# Side-chain preferences of a nanobody against a SprT domain-containing protein

The target is a SprT domain-containing protein with the sequence: MTLTTQEYKKLDAAFEFFNMRLFNGELPPCLITLTRKRYAKGYFSGGMFVSRLEHKKVDEIALNPVSFTGRTDKDILGTLVHEMVHLQQHHFGKPSRGNYHNRQWANWMESLGLMPSDTGKPGGKKTGQPMTHYIIEGGSFDRACDVWLQGEDIRIGFNSLRASVSTKSNSGSKIKYSCPQCHQNCWAKPDAVLKCGICDQNMEEEQA

The starting binder is a nanobody (VHH) of 112 residues: EVQLVESGGGLVQAGGSLRLSCVASGIDVSKYIMAWYRQPPGNERDWVATIDKYGSSYADSVKGRFTVSRDNAKNTLYLQMNSLEPEDTATYYCWDLYHQIWGQGTLVTVSS

Modelled complex:
């Protein structure tokens, strides 16, 4: 079995497991993708894929593998279920524009055992954008996830390193890069990939 | 047609107990995640408790005092409320997560 098949089979199985345990098996099929982003942990994209033969719209749940570093599988699966609530809302609810997290979405999250919070901790806002959540201990998600995590060959296998080409800019800000060999300097936006033309080495970001 | 009808609310003194019922029709409560919410006067609706086929969970403010249960043969949810405090005064609603259906609510008033 290839790396791709093995990894995506686990993600697909996780989606189906949580669909059965938390959504009564009623969520429609959805593409699951690993999509690198600078900040977001994941997203839901309703109807933005189109089948090439049938011209039918298909939904996507994307998980950001850059964000997996330092997170437990339970935290990452919490992101998956967070996006599954958006999938539920897209088909069976009343979503707001621009992925705004409204009261309906928040009620579903709370009932499933994922407390909405814009800080990810108790005391945050429960509606709005940006939005994340924390796990309610002993709630429906927590208990379902503990069952899932006792399985074999279910562990999320890969982090992604940050992309070599930065898409984030701090408006008007540039940071210093230096060649580790000849010490030539340049200034560019964060996360730039730069190579010293003399030394043929990647230039390194200088810490403040 | 799906309906949830709460009952059992009323006036009770602090430290007392009350049991709320939610009779469902048009849905099978054993199949879905069901919850209790409450809305204190002048405030937003707050999550209280959830029950699914595998267990139950509670908001921190009610743990150890409230118990959610259901009788699948009677298609009924219950909320047993013990050691009631004035801060528990609210209209209590049962909720069907998937169908997004609220009951009409039942008022609980806890006097000091």
């Amino acid at each position: 079995m290839t790396l791709t098949t093995q990894e995506y089979k686990k993600l697909d199985a996780a989606f189906e497991f949580f669909n059965m345990r938390l959504f009564n098996g009623e969520l429609p099929p959805c593409l699951i993708t690993l999509t690198r982003k600078r900040y977001a942990k994941g997203y839901f994209s309703g109807g933005m894929f189109v089948s090439r033969l049938e011209h039918k719209k298909v939904d996507e749940i994307a998980l950001n593998p850059v964000s997996f570093t330092g997170r437990t599988d339970k935290d990452i699966l919490g992101t998956l279920v967070h996006e599954m609530v958006h999938l539920q809302q897209h088909h069976f609810g009343k979503p707001s524009r621009g992925n705004y997290h409204n009261r309906q979405w928040a009620n579903w999250m709370e009932s499933l055992g994922l407390m909405p919070s814009d800080t990810g901790k108790p005391g945050g806002k429960k509606t709005g954008q940006p939005m994340t959540h924390y796990i309610i201990e002993g709630g429906s998600f927590d208990r379902a996830c503990d069952v899932w995590l006792q399985g074999e060959d279910i562990r999320i296998g890969f982090n992604s390193l940050r992309a070599s080409v930065s898409t984030k800019s701090n408006s008007g800000s540039k940071i210093k890069y230096s060649c580790p060999q000849c010490h030539q300097n340049c200034w560019a936006k964060p996360d730039a990939v730069l190579k010293c033309g003399i030394c043929d080495q990647n230039m390194e970001e200088e810490q403040a | 047609e799906v309906q949830l009808v709460e009952s059992g609310g009323g006036l009770v003194q602090a430290g007392g107990s009350l049991r709320l019922s939610c009779v469902a029709s048009g849905i099978d409560v054993s199949k879905y995640i069901m919850a209790w919410y409450r809305q204190p006067p002048g405030n937003e609706r707050d999550w209280v408790a959830t029950i699914d086929k595998y267990g139950s969970s509670y908001a921190d403010s009610v743990k150890g005092r409230f118990t959610v249960s259901r009788d699948n043969a009677k298609n009924t949810l219950y909320l047993q409320m013990n050691s009631l405090e004035p801060e528990d005064t609210a209209t209590y609603y049962c909720w069907d997560l998937y169908h997004q259906i609220w009951g009409q609510g039942t008022l609980v008033t806890v006097s000091s």

The site is largely helical, comprising target R21 to F23, Q88, F92, a stretch from R103 to L112, S140 and R143, along with nearby loop and strand residues. The nanobody meets it with all three CDRs and part of its framework. Numbering runs sequentially along each chain and follows no antibody scheme.

All structures and binding outcomes described here come from computational prediction, and none has been measured. Each trial adds one mutation to the baseline, the best design up to that point.

## CDR1, CDR2 and the base of CDR3

The first trial examines I33L in CDR1, where the isoleucine rests against target L22. Predicted binding is essentially unaffected. The leucine lies against target S111 instead, and the backbone of binder G55 and S56 gains hydrogen bonds to target R143, while binder Y37 loses one to target S111. These exchanges appear to balance, and I33 is retained.

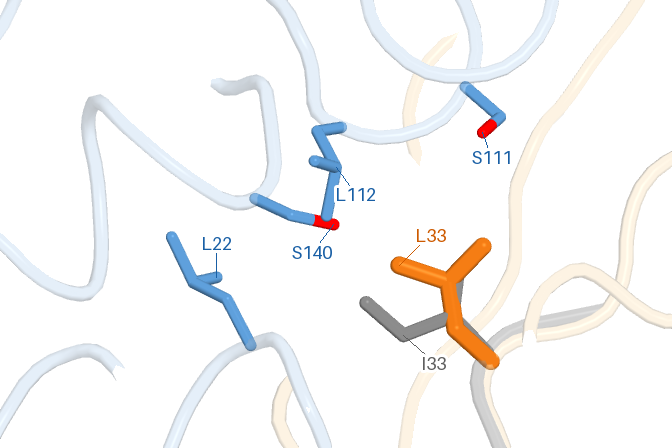
Binder I33L beside target L22, S111, L112 and S140, with the old side chain gray, the new one orange and target residues blue. In every panel, a dashed line is a polar contact in that particular model; a bond that most other predictions lack is treated as absent in the text.

Binder D52, in CDR2, forms a hydrogen bond with target S140 and a salt bridge with target R143. Bearing the D52N substitution, the binder is predicted to bind far less strongly, and no reliable pose emerges. Asparagine preserves the size of aspartate but lacks its charge, which points to the salt bridge as an anchor.

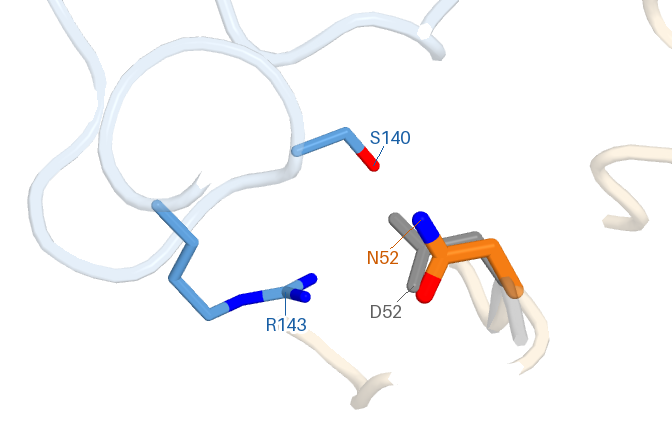
D52N laid onto the baseline pose, with target S140 and R143.

G55A adds a methyl group to a CDR2 residue that only grazes target R143. The mutant should bind about as avidly as the baseline. The alanine leans on R143, and binder Y98 trades its hydrogen bond to target E26 for contacts with target F23 and N24. There seems to be room for a methyl group but little reward for it, so the glycine stays.

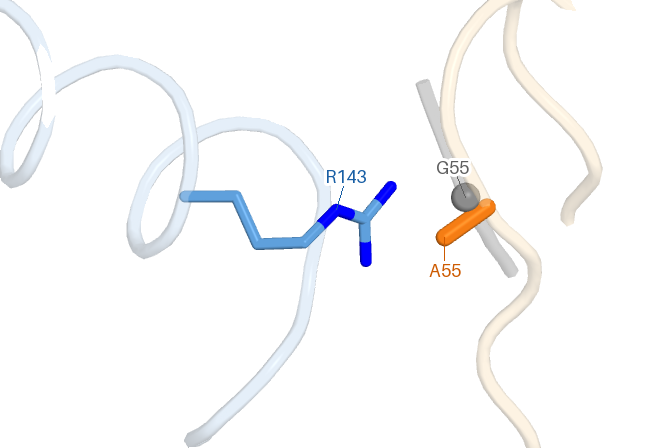
G55A next to target R143.

W95L shrinks a CDR3 side chain that lies against target N107 and W108. Its predicted effect on binding is roughly neutral. The leucine gives up both contacts and merely brushes target S111, suggesting that the large ring contributes less than its size implies. The baseline keeps W95.

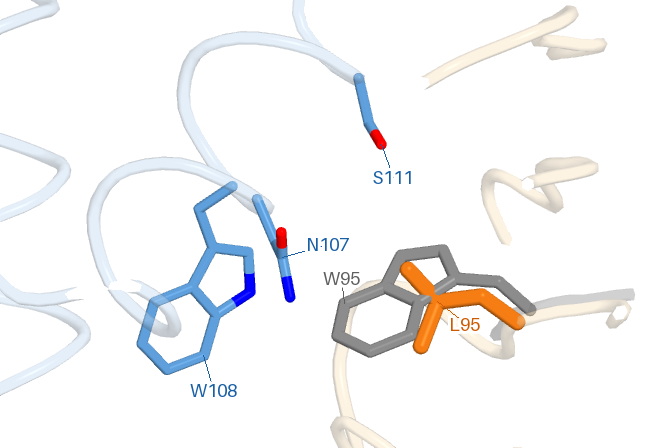
W95L with target N107, W108 and S111.

In CDR2, binder Y54 lies against target R21. Once Y54R is made, the modelled interaction is severely undermined, and the binder cannot be placed with confidence. An aromatic ring is a good partner for an arginine side chain, whereas the new positive charge may be repelled by target R21 and R143.

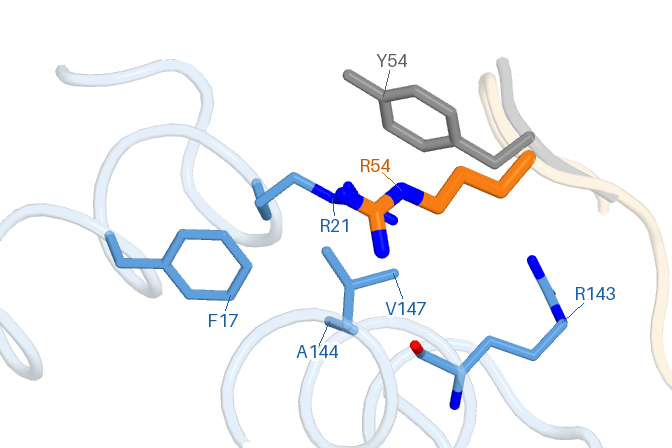
Y54R superimposed on the baseline pose, among target F17, R21, R143, A144 and V147.

Y54D replaces the same ring on target R21 with a negative charge. This variant is expected to lose much of its affinity, and it too lacks a dependable pose. Since both charges fail, repulsion alone is an insufficient explanation, and the likelier common cause is loss of the tyrosine's broad packing surface.

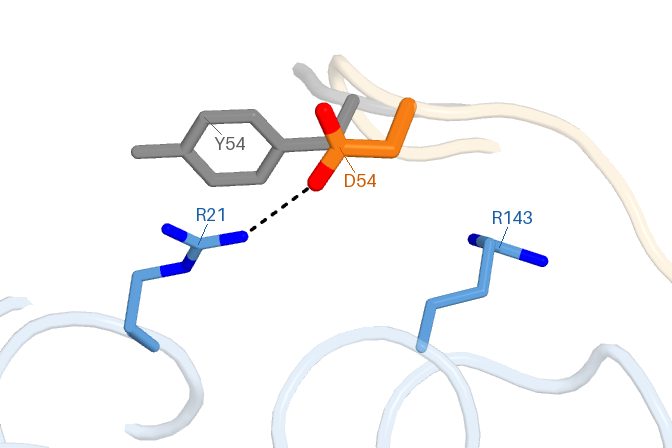
Y54D with target R21 and R143.

The next trial examines G55Y, at the glycine that skims target R143. Predicted binding is greatly diminished, with no convincing arrangement of the complex. Given that alanine is tolerated, the ring is probably too large for this turn. The starting design remains the baseline.

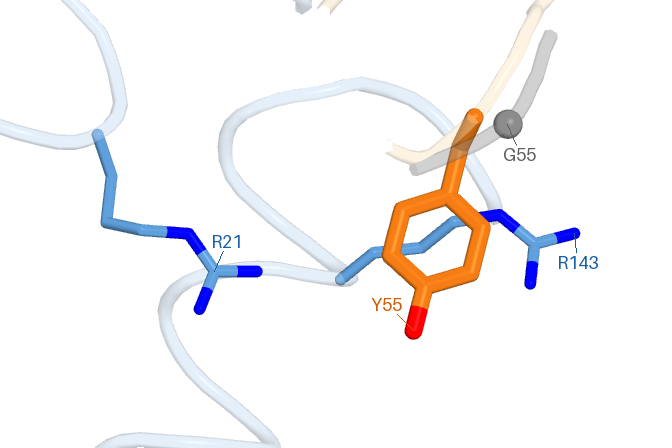
G55Y near target R21 and R143.

## CDR3 and the target's aromatic surface

Binder Q100 sits against target W108. With the Q100D substitution, the binder is predicted to bind much more strongly. The aspartate keeps that contact and adds a hydrogen bond to target Q104, plausibly because a short carboxylate is well placed to accept one from the amide. Elsewhere, binder T50 settles against target S111. Binder Y32 loses its hydrogen bond to target E26, and binder E44 its salt bridge to target R103, so neither link appears indispensable. Q100D enters the baseline.

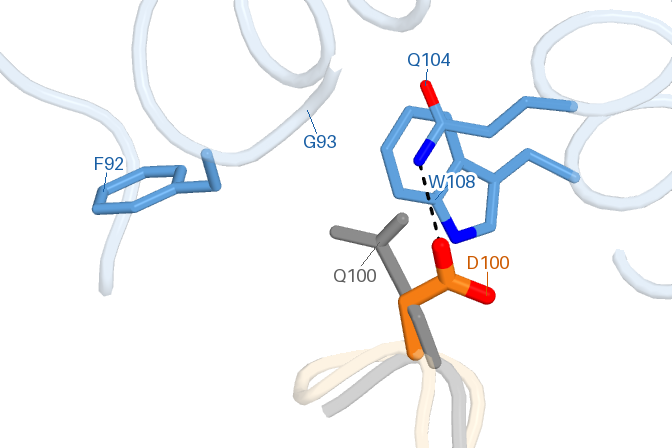
Q100D with target F92, G93, Q104 and W108.

Y98M alters a residue that both touches target E26 and forms a hydrogen bond with it. The mutant should bind more avidly than the baseline. Methionine forgoes the hydrogen bond but reaches target F23 and F92 as well as E26, and binder Y32 recovers its bond to E26. A flexible, nonpolar chain probably fits between these phenylalanines better than a rigid phenol does. Y98M is carried forward alongside Q100D.

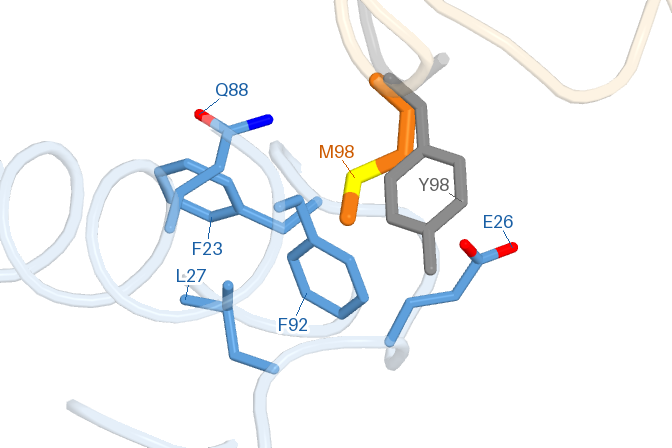
Y98M among target F23, E26, L27, Q88 and F92.

## The central face and its surrounding loops

I33K introduces a charge where the isoleucine contacts target L22. Judged against the baseline, its computed effect is about neutral. The lysine packs against target L22 and L112, presumably through its aliphatic stem, and the backbone of binder K31 and S56 gains hydrogen bonds to target N24 and R143, respectively. Offsetting this, binder W47 leaves target M115, binder M98 leaves target F23, and binder D52 loses its bond to target S140. The mutation is not adopted.

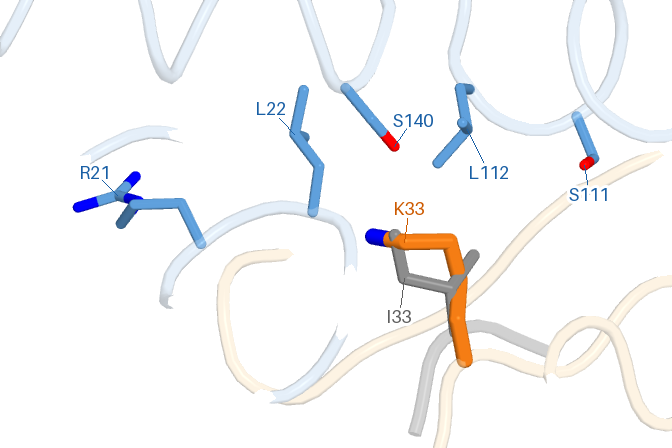
I33K with target R21, L22, S111, L112 and S140.

Binder A35, at the end of CDR1, makes only marginal contact with target S111. Once A35M is made, the predicted interaction is badly weakened and no trustworthy pose is found. The target helix probably passes too close to admit a long side chain.

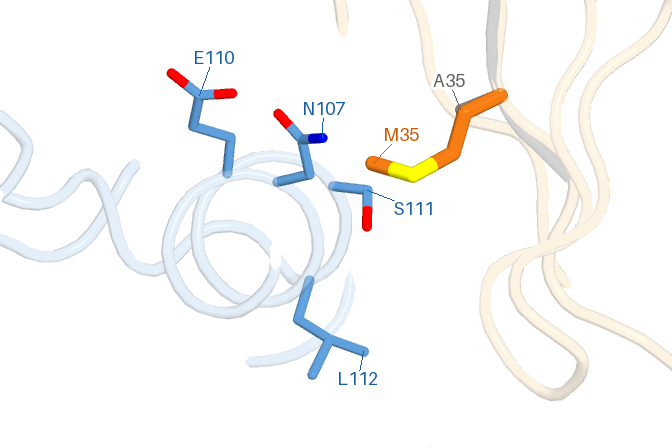
A35M placed on the baseline pose, facing target N107, E110, S111 and L112.

D52Y puts an aromatic ring in place of the aspartate that engages target S140 and R143. The variant is predicted to suffer a large loss of affinity, with its placement left uncertain. Like asparagine, tyrosine cannot form the salt bridge, and its bulk may add crowding.

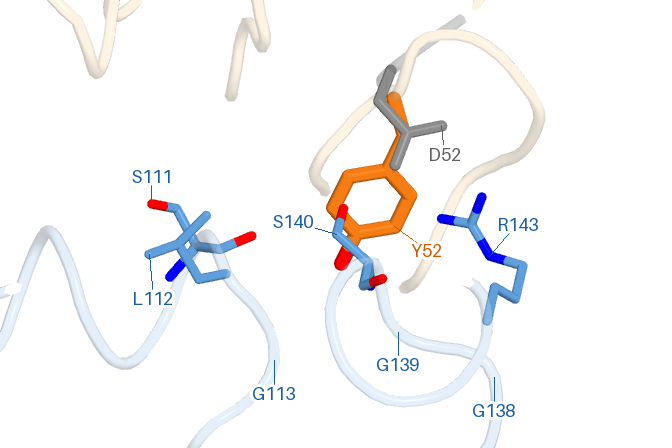
D52Y overlaid on the baseline pose, with target S111, L112, G113, G138, G139, S140 and R143.

D100Y is examined next, at the aspartate that now hydrogen-bonds to target Q104 and lies against both Q104 and W108. Modelled binding is sharply diminished, and no well-defined complex results. Although a ring might in principle stack on the tryptophan, the position seems to suit a compact hydrogen-bond acceptor. D100 is kept.

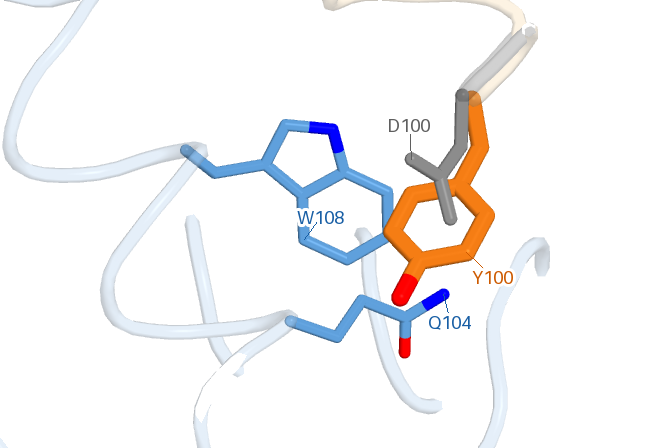
D100Y set onto the baseline pose, beside target Q104 and W108.

Binder Y32, in CDR1, rests on target N24 and forms hydrogen bonds with N24 and E26. Bearing Y32F, the binder is expected to bind with little change in strength. The ring still contacts N24, but both hydrogen bonds disappear. They may be worth little because water competes for these polar groups. The baseline retains the tyrosine.

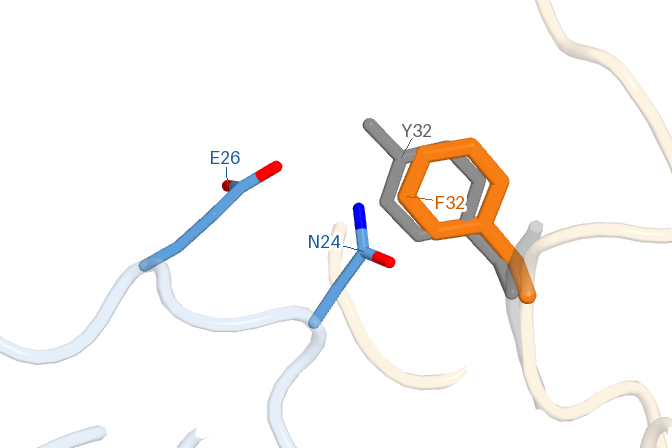
Y32F with target N24 and E26.

T50D changes a CDR2 threonine that touches target S111 and hydrogen-bonds to its backbone. The mutant should bind far less avidly than the baseline. The aspartate still touches S111 but loses the hydrogen bond, and new bonds from the backbone of binder G55 and S56 to target R143 do not compensate. A carboxylate cannot donate a hydrogen bond as the hydroxyl can, and burying its charge near target E110 is probably costly.

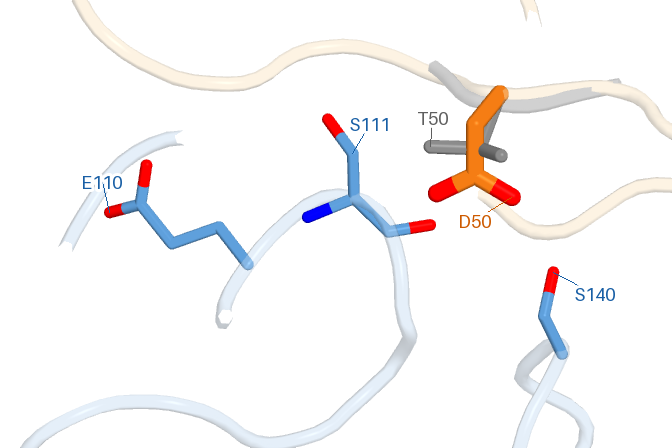
T50D with target E110, S111 and S140.

Binder L97, in CDR3, contacts target W108, S111 and L112, and its backbone forms a hydrogen bond with W108. The predicted effect of L97F, relative to the baseline, is an improvement. Phenylalanine preserves that bond and the packing against W108 and L112, and exchanges the S111 contact for one with target F23. Binder W47 loses touch with target I136. The larger ring likely fills this hydrophobic patch more completely, and L97F joins the baseline.

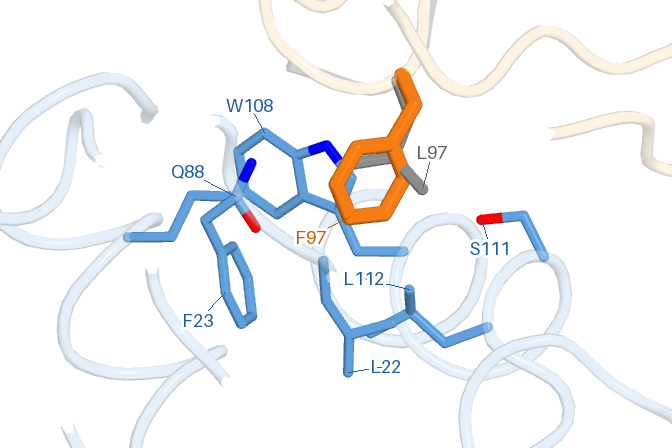
L97F among target L22, F23, Q88, W108, S111 and L112.

## What the target asks of a binder

The best design overall combines L97F, Y98M and D100 from the Q100D mutation. It is predicted to bind far better than the starting nanobody, through a confidently modelled interface.

Its sequence is: EVQLVESGGGLVQAGGSLRLSCVASGIDVSKYIMAWYRQPPGNERDWVATIDKYGSSYADSVKGRFTVSRDNAKNTLYLQMNSLEPEDTATYYCWDFMHDIWGQGTLVTVSS

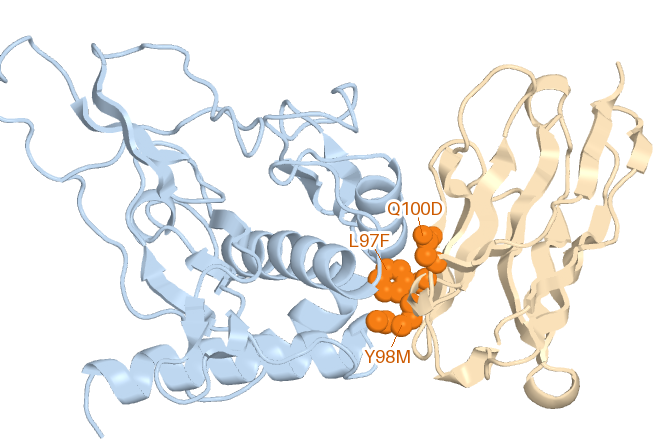
The whole final complex, with the target pale blue, the binder pale orange and side chains that differ from the start as orange spheres.

In CDR3, the predictions favor an aromatic ring at binder position 97, against target F23, W108 and L112, and a flexible hydrophobic chain at 98, reaching target F23 and F92. At 100 they favor a short acidic residue that bonds to target Q104.

In CDR2, they favor keeping D52 for its salt bridge with target R143, Y54 for its packing on target R21, and T50 for its hydrogen bond to the backbone of target S111. Binder positions 32, 33 and 95 tolerate the substitutions tried, without predicted gain.

The changes to avoid, on these predictions, are bulky side chains at binder positions 35, 55 and 100, loss of the negative charge at 52, a carboxylate at 50, and replacement of the ring at 54 with a charge of either sign.